# Tuning a helical minibinder against bacterial acylphosphatase

The starting design was an 86-residue, three-helix minibinder that laid its first helix across a bacterial acylphosphatase, with the other two helices adding contacts alongside. The structures, and the direction in which each change moved binding, were computed and were never checked by experiment.

Target sequence: MDEVARLRALVSGVVQGVGFRWFVQRHARALGLSGYVRNLSDGRVEVVAEGGRAELEALVAHLRQGPPAARVRAVDVTWEPRSADPGEPRSKGDAPGFQIC

Starting binder sequence: SELDEDDIKDFLFYAFQEAWRELREARGEGEEEEAEDEEAEVARLRRIFDQNVPRFLALYRRLRRENPDADDEGIFELFARALLRQ

Here is the predicted structure of the unmutated complex.
């Protein structure tokens, strides 16, 4: 049985203005994950992803690394029930699958 | 839902970093594993990028005009290739 899982990750550090959201989108799409990434007003980056557990764990490893200009201090992951949230943020750029918000 | 200028700069800086990574790989890998050298090189990338923002925004806008059917990935690759030729 393929089990879909969902996570929310809060990424702290020097993580805005360094290409982090685009880095996340490219890796998430390559892993076949759906969800979104966005900058928070407090300087963190929020990633919400849904898909296979192994792929989600691979994404988290990428988040801890980040693009070269990023300085990731922490990645705080919360595993959640599958998506039922109607208030998903509106996407920017190209649309479906994994989005930047 | 169009990207604002800050989103465009973020996109372009990511592409700039990827072009730099390709050049590092082309030069060989022996000396590139030192974290302190990489950190200094990345700081220099930030400075170079910041000094060239108007030029990079102009290039981005031209690429979008010339390639209206390209998606973000296509524009990313075109921008990165243009940087590597320079």
């Amino acid at each position: 049985m393929d089990e879909v899982a969902r996570l929310r990750a809060l990424v702290s550090g020097v993580v805005q203005g360094v290409g982090f959201r685009w880095f996340v989108q490219r890796h998430a799409r390559a892993l076949g994950l759906s969800g979104y990434v966005r900058n928070l007003s407090d300087g963190r980056v929020e990633v919400v992803a849904e898909g296979g557990r192994a792929e989600l764990e691979a994404l988290v490893a990428h988040l801890r690394q980040g693009p070269p200009a990023a300085r990731v201090r922490a990645v705080d992951v919360t595993w959640e029930p599958r998506s039922a949230d109607p208030g998903e943020p509106r996407s920017k750029g190209d649309a479906p699958g994994f989005q930047i918000c | 839902s169009e990207l604002d200028e800050d989103d465009i700069k973020d996109f372009l800086f990511y592409a700039f970093q990827e072009a730099w990574r390709e050049l590092r790989e082309a030069r060989g890998e022996g000396e590139e594993e030192e974290a302190e050298d990489e950190e200094a090189e990345v700081a220099r990338l930030r400075r170079i990028f910041d000094q060239n923002v108007p030029r990079f925004l102009a290039l981005y806008r031209r690429l979008r005009r010339e390639n209206p059917d390209a998606d973000d990935e296509g524009i990313f690759e075109l921008f990165a290739r243009a940087l590597l030729r320079q």

On binder helix 1, Asp10 hydrogen-bonded to the target's loop backbone at Val18 and Gly19 and, like Asp7, formed a salt bridge with target Arg21. Binder Phe11 and Tyr14 lay against target Trp22. A second target loop, at Pro68 and Ala69, met binder Gln17 and, from helix 2, Val42. Helix 3 brought binder Glu73 and Phe76 up to target Arg26. Each mutant was made from, and compared with, the best design so far, called the incumbent.

## 1. Phe11Leu

Phe11Leu was predicted to improve binding, and this mutant became the incumbent. The leucine on helix 1 rested against target Trp22 as the phenylalanine had, and the backbone of binder Asp7 gained a hydrogen bond to that tryptophan. The smaller side chain probably let the indole settle more comfortably against the helix.

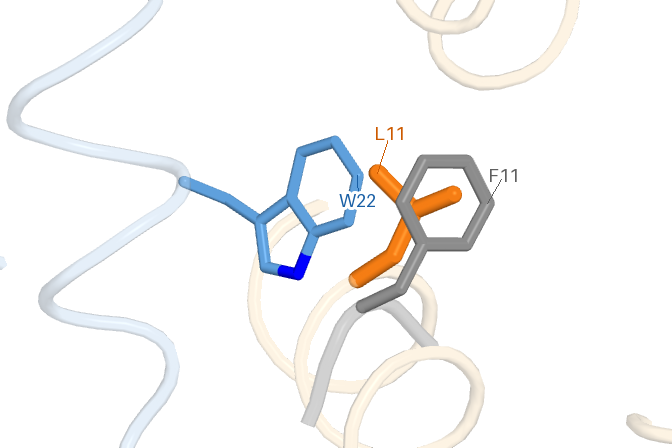
Phe11Leu beside target Trp22, with the old side chain in gray, the new one in orange and the target residue in blue. These views use one predicted model apiece and draw its polar contacts as dashes; the description keeps to bonds found in a majority of the models.

## 2. Glu38Arg + Val42Ile

With Glu38Arg + Val42Ile, the design was expected to be a stronger binder, and both helix 2 changes were carried forward. Position 38 had no lasting contact with the target before or after, while Ile42 covered target Pro68 and Ala69 as valine had. An extra carbon might have fitted that nonpolar patch better, but the two changes were not separated.

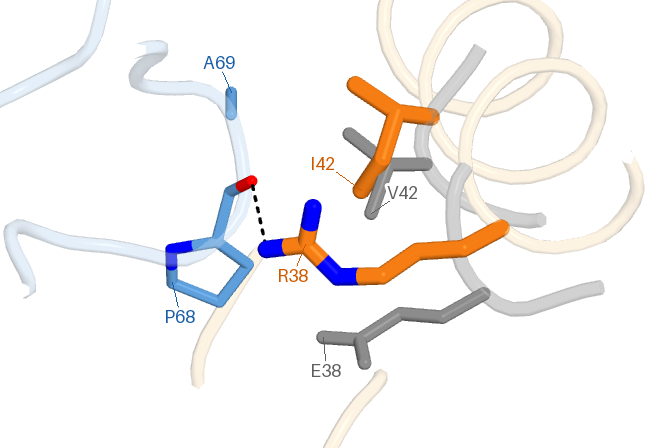
Glu38Arg + Val42Ile, shown with target Pro68 and Ala69.

## 3. Leu11Val

The predicted effect of Leu11Val was strongly negative, so leucine stayed. Leucine had lain against target Trp22, but the mutant could not be placed reliably on the target, leaving no new contacts to compare. Valine's shorter reach and its β-branching, which helices tolerate less well, were both plausible causes.

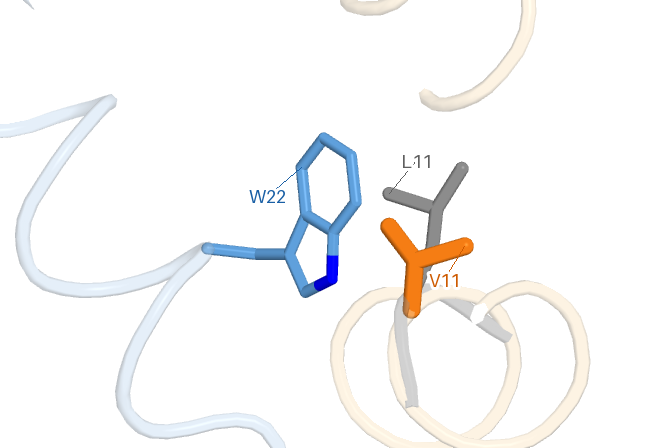
Leu11Val, shown with target Trp22.

## 4. Leu11Phe + Arg44Glu

Leu11Phe + Arg44Glu was predicted to impair binding and was dropped. The restored phenylalanine still touched target Trp22, and position 44 on helix 2 made no persistent target contact in either form. The first mutant made phenylalanine the likelier cause, although the charge reversal could have contributed.

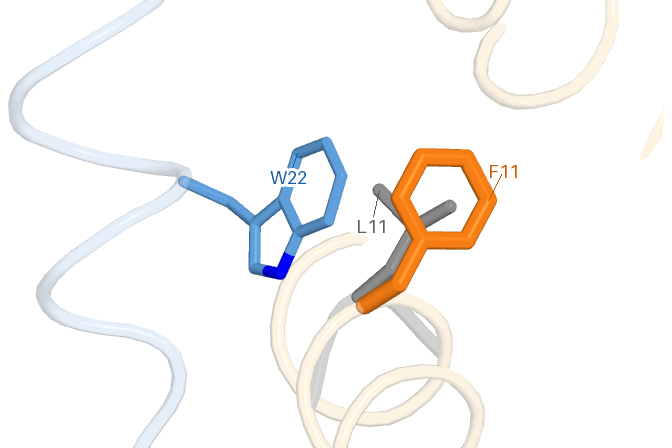
The Leu11Phe change next to target Trp22.

## 5. Asp10Tyr

Asp10Tyr was expected to give a much weaker binder, and the incumbent stood. The aspartate had fitted against target Gly17 and Trp22, bonded to the backbone of Val18 and Gly19, and paired with target Arg21. With tyrosine, no trustworthy binding arrangement emerged. Most likely the bulky ring could not fit where a small polar group had approached the loop so closely.

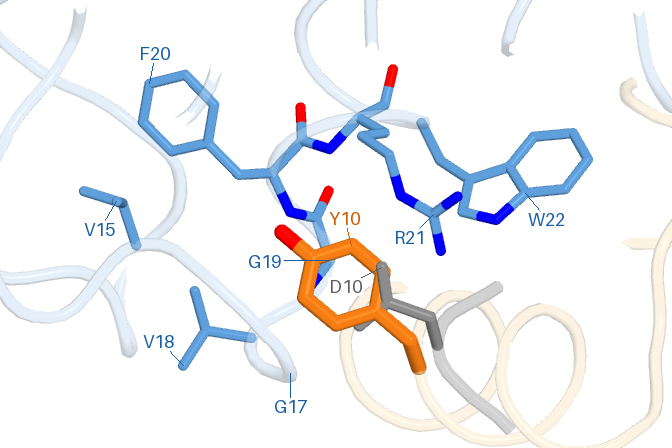
Asp10Tyr laid onto the earlier design's pose, with target Val15 and Gly17 through Trp22.

## 6. Asp10Gln

Asp10Gln left predicted binding about the same and was not adopted. Glutamine kept the contact with target Gly17 and the hydrogen bonds to Val18 and Gly19, but gave up target Trp22 and the salt bridge to Arg21. Binder Ile42 also came away from target Pro68. Taken with the tyrosine result, this suggested that fitting and bonding to the loop backbone mattered more than carrying a negative charge.

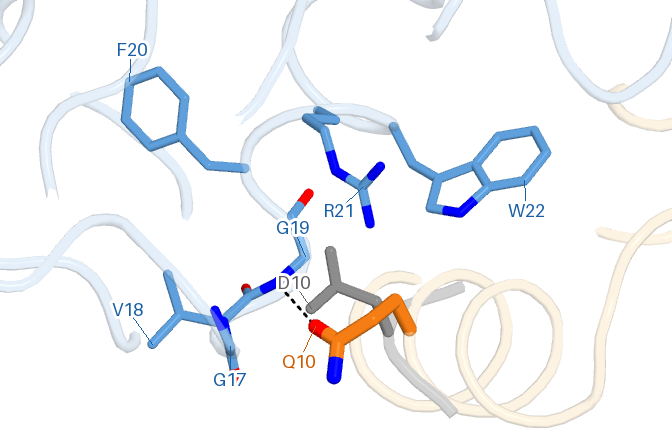
Asp10Gln with the target stretch from Gly17 to Trp22.

## 7. Leu3Met + Tyr14Ala

For Leu3Met + Tyr14Ala, the predicted effect was large and negative, and neither change was kept. In the binder's N-terminal loop, Leu3 had touched target Trp22 and Lys92, whereas methionine found no stable partner. Binder Tyr14 had spanned target Trp22, Phe23, Arg26 and Pro67, but alanine reached only Trp22.

The losses spread along helix 1: Asp7 lost its backbone hydrogen bond to target Trp22, and Asp10 no longer nestled against target Gly17 and Trp22. Removing the broad aromatic ring was probably the main cost, though Leu3Met may have shared the blame.

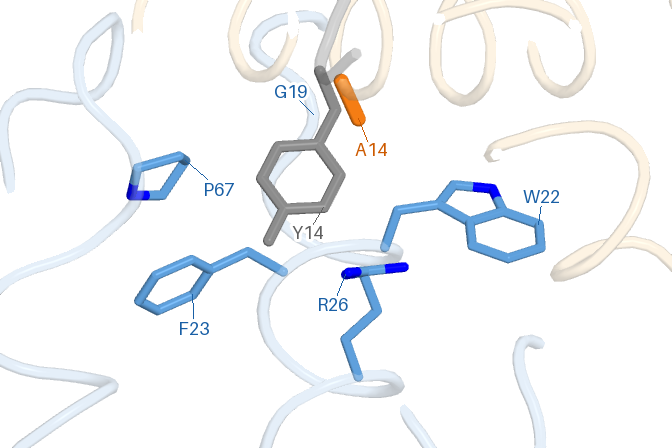
Tyr14Ala among target Gly19, Trp22, Phe23, Arg26 and Pro67.

## 8. Gln17Ile + Asp71Asn

The Gln17Ile + Asp71Asn mutant was expected to be a weaker binder and was set aside. Binder Gln17 had hydrogen-bonded to the backbone of target Val18 and Ala69 while lying over Pro68 and Ala69. Isoleucine kept only the proline contact, and the binder's own Arg21 replaced its Trp20 against that same proline.

In the loop before helix 3, Asp71Asn removed a negative charge near target Asp94, which should if anything have eased repulsion. That pointed tentatively to the isoleucine, which may have covered polar backbone groups without bonding to them.

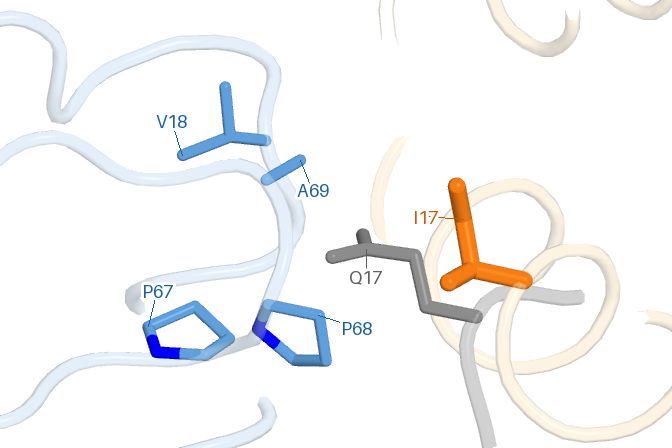
Gln17Ile with target Val18, Pro67, Pro68 and Ala69.

## 9. Asp72Tyr

The predicted effect of Asp72Tyr was roughly neutral, so aspartate remained. On helix 3, it had touched target Trp22 and Asp94 and made backbone-mediated hydrogen bonds with the latter, at the price of bringing two negative charges together. Tyrosine retained only the Trp22 contact. The lost bonds and the relieved repulsion may have cancelled out.

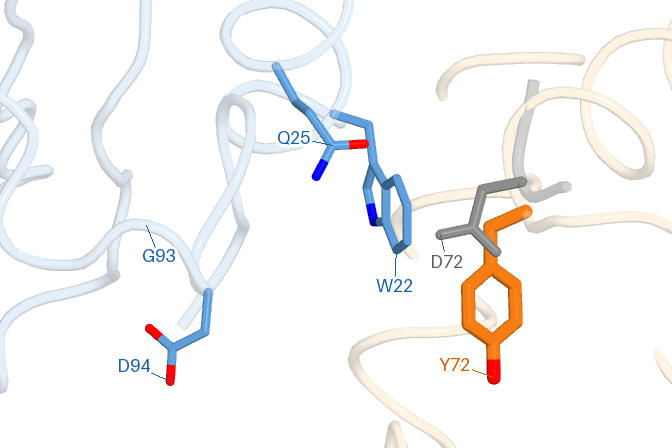
Asp72Tyr with target Trp22, Gln25, Gly93 and Asp94.

## 10. Leu11Phe + Arg38Ala

Together, Leu11Phe + Arg38Ala had a negative predicted effect, and the incumbent was retained. Phenylalanine again met target Trp22, and binder Tyr14 picked up target Gly19, but the hydrogen bond from binder Asp7's backbone to Trp22 disappeared. Neither residue at binder position 38 engaged the target consistently. This looked like the first mutant in reverse, although an effect of the alanine could not be excluded.

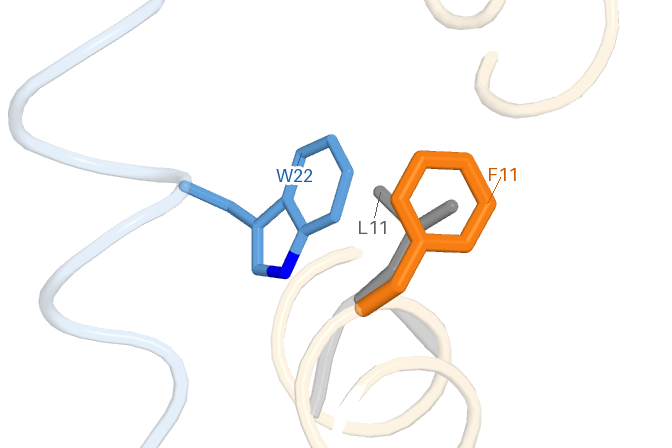
Leu11Phe alongside target Trp22.

## 11. Glu73Leu

Glu73Leu was expected to make a stronger binder and became the new incumbent. The glutamate on helix 3 had formed a salt bridge with target Arg26. Leucine instead lay against the arginine, which gained a hydrogen bond from binder Tyr14 and a salt bridge with binder Glu18.

Arginine offers both a hydrocarbon stem and a charged tip. Leucine plausibly supported the stem while leaving the tip free for partners on helix 1, so that giving up a salt bridge produced a better overall arrangement.

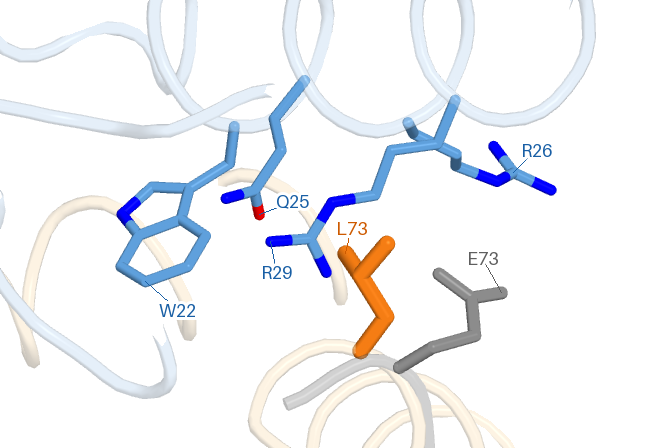
Glu73Leu with target Trp22, Gln25, Arg26 and Arg29.

## 12. Leu73Asp

Leu73Asp was predicted to impair binding, and leucine was kept. Aspartate restored a salt bridge from this position to target Arg26, while binder Tyr14 and Glu18 lost their polar links to it. Both acids had now fared worse than leucine, supporting the idea that a carboxylate here competed with helix 1 for the arginine.

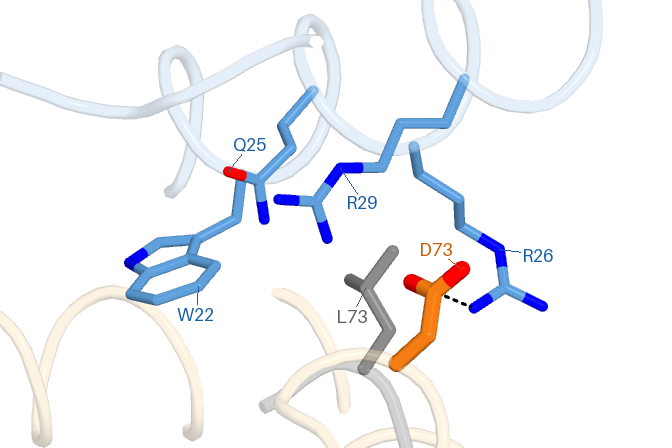
Leu73Asp with target Arg26 and nearby Trp22, Gln25 and Arg29.

## 13. Gln17Ser

The Gln17Ser mutant was expected to bind about as well as the incumbent, which stayed. Serine touched target Pro68 but lacked glutamine's hydrogen bonds to target Val18 and Ala69. Binder Glu18 gained a contact with Pro68, while binder Asp10 lost its packing against target Gly19. Glutamine's bonds thus seemed dispensable, and their loss alone was unlikely to explain the result for Gln17Ile + Asp71Asn.

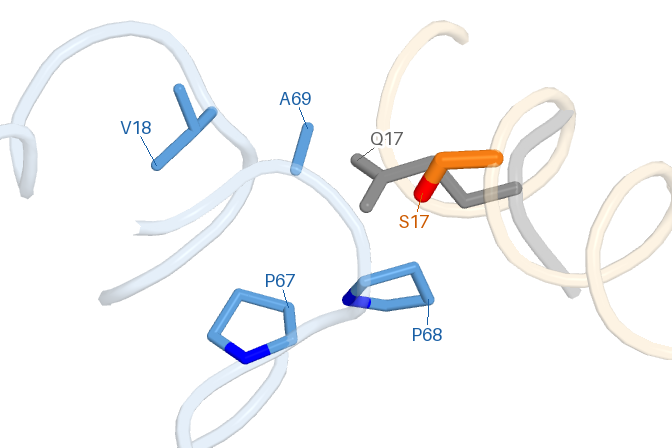
Gln17Ser with target Val18 and the Pro67 to Ala69 loop.

## 14. Glu18Gly

Glu18Gly had a negative predicted effect and was discarded. The salt bridge to target Arg26 vanished, and glycine offered no contact in its place. Two explanations were open: the missing side-chain interaction, or a loosening of helix 1 by glycine's flexible backbone.

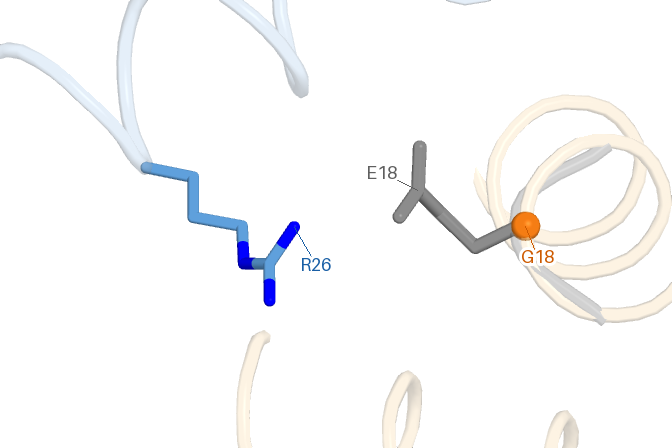
Glu18Gly, shown with target Arg26.

## 15. Glu18Val

Glu18Val made little difference to predicted binding, and glutamate was retained. Valine only grazed target Arg26 and could not form a salt bridge. The charge pair was therefore apparently not essential, and glycine's penalty more likely came from its flexibility or from having no side chain at all.

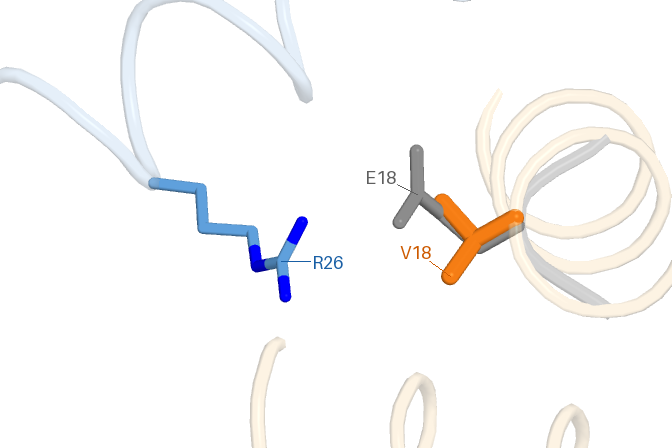
Glu18Val, shown with target Arg26.

## 16. Leu11Phe

On its own, Leu11Phe was predicted to impair binding severely, so the incumbent held. The ring still met target Trp22, but binder Asp7 lost its backbone hydrogen bond to that residue, and binder Leu73 parted from target Arg26. Binder Asp71 also no longer sat near target Asp94. This isolated phenylalanine as harmful in the model and suggested that its bulk disturbed the seating of helix 3 as well as helix 1.

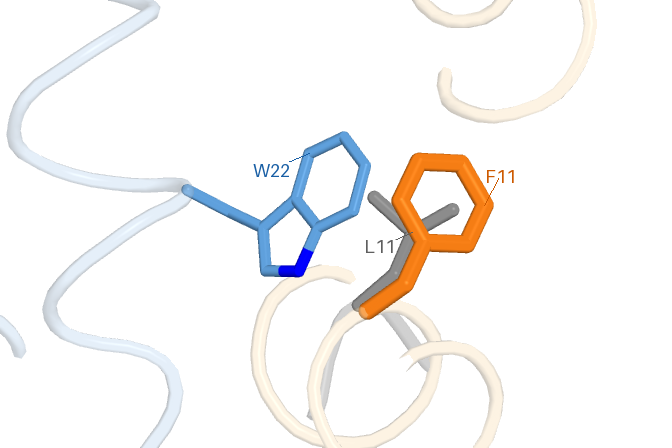
The single change Leu11Phe beside target Trp22.

## 17. Asp10Gln + Leu45Met

Predicted binding was essentially unchanged by Asp10Gln + Leu45Met, and the pair was not taken forward. Glutamine again preserved the hydrogen bonds to target Val18 and Gly19 without the salt bridge to target Arg21. On helix 2, Met45 reached target Ala69 where leucine had made no regular contact, and Ile42 gained target Arg71. Against that, binder Glu18 lost its bridge to target Arg26 and binder Trp20 left target Pro68. The gains and losses may simply have balanced.

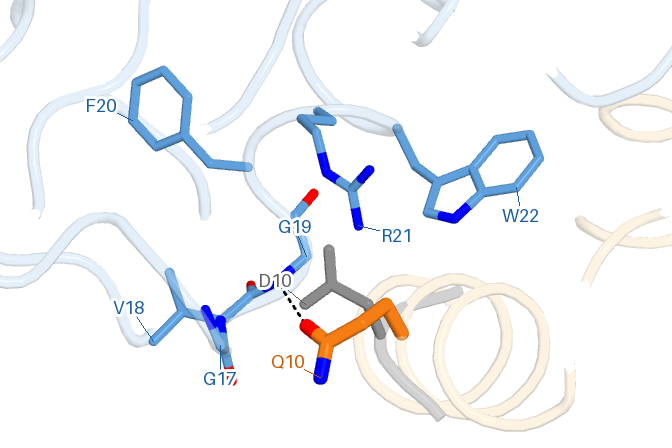
The Asp10Gln change with target Gly17, Val18, Gly19, Phe20, Arg21 and Trp22.

## The resulting design

The best design overall was mutant 11, carrying Phe11Leu + Glu38Arg + Val42Ile + Glu73Leu. It was expected to be a much stronger binder than the starting design, and its interface was modelled with confidence.

Final binder sequence: SELDEDDIKDLLFYAFQEAWRELREARGEGEEEEAEDREAEIARLRRIFDQNVPRFLALYRRLRRENPDADDLGIFELFARALLRQ

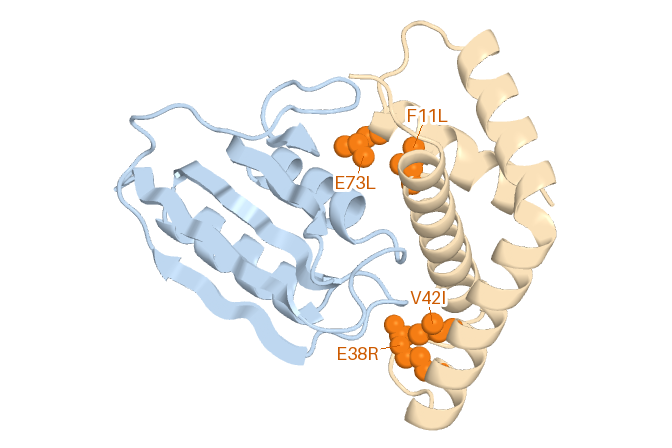
The whole final complex, with the target in pale blue, the binder in pale orange and the side chains changed by Phe11Leu + Glu38Arg + Val42Ile + Glu73Leu as orange spheres.

## What this target wants from a binder

The predictions favored an interface carried by helix 1 and organized around target Trp22 and Arg26. At binder position 11, leucine suited the tryptophan better than either the larger phenylalanine or the shorter, β-branched valine. Position 10 called for a modest polar side chain, aspartate or glutamine, able to bond to the backbone of target Val18 and Gly19. Binder Tyr14 appeared worth keeping for its broad coverage, although it was only ever replaced together with Leu3.

Around target Arg26, the models preferred a nonpolar leucine at binder position 73, leaving the polar contacts to helix 1, where position 18 accepted glutamate or valine. Over target Pro68 and Ala69, binder position 17 accepted glutamine or serine, and Ile42 was favored in combination with Arg38.

The predictions argued against a bulky ring at binder position 10 or 11, valine at 11, glycine at 18 and an acid at 73, and less certainly against alanine at 14 and isoleucine at 17. On the whole, they rewarded side chains of the right size and shape more than any individual salt bridge.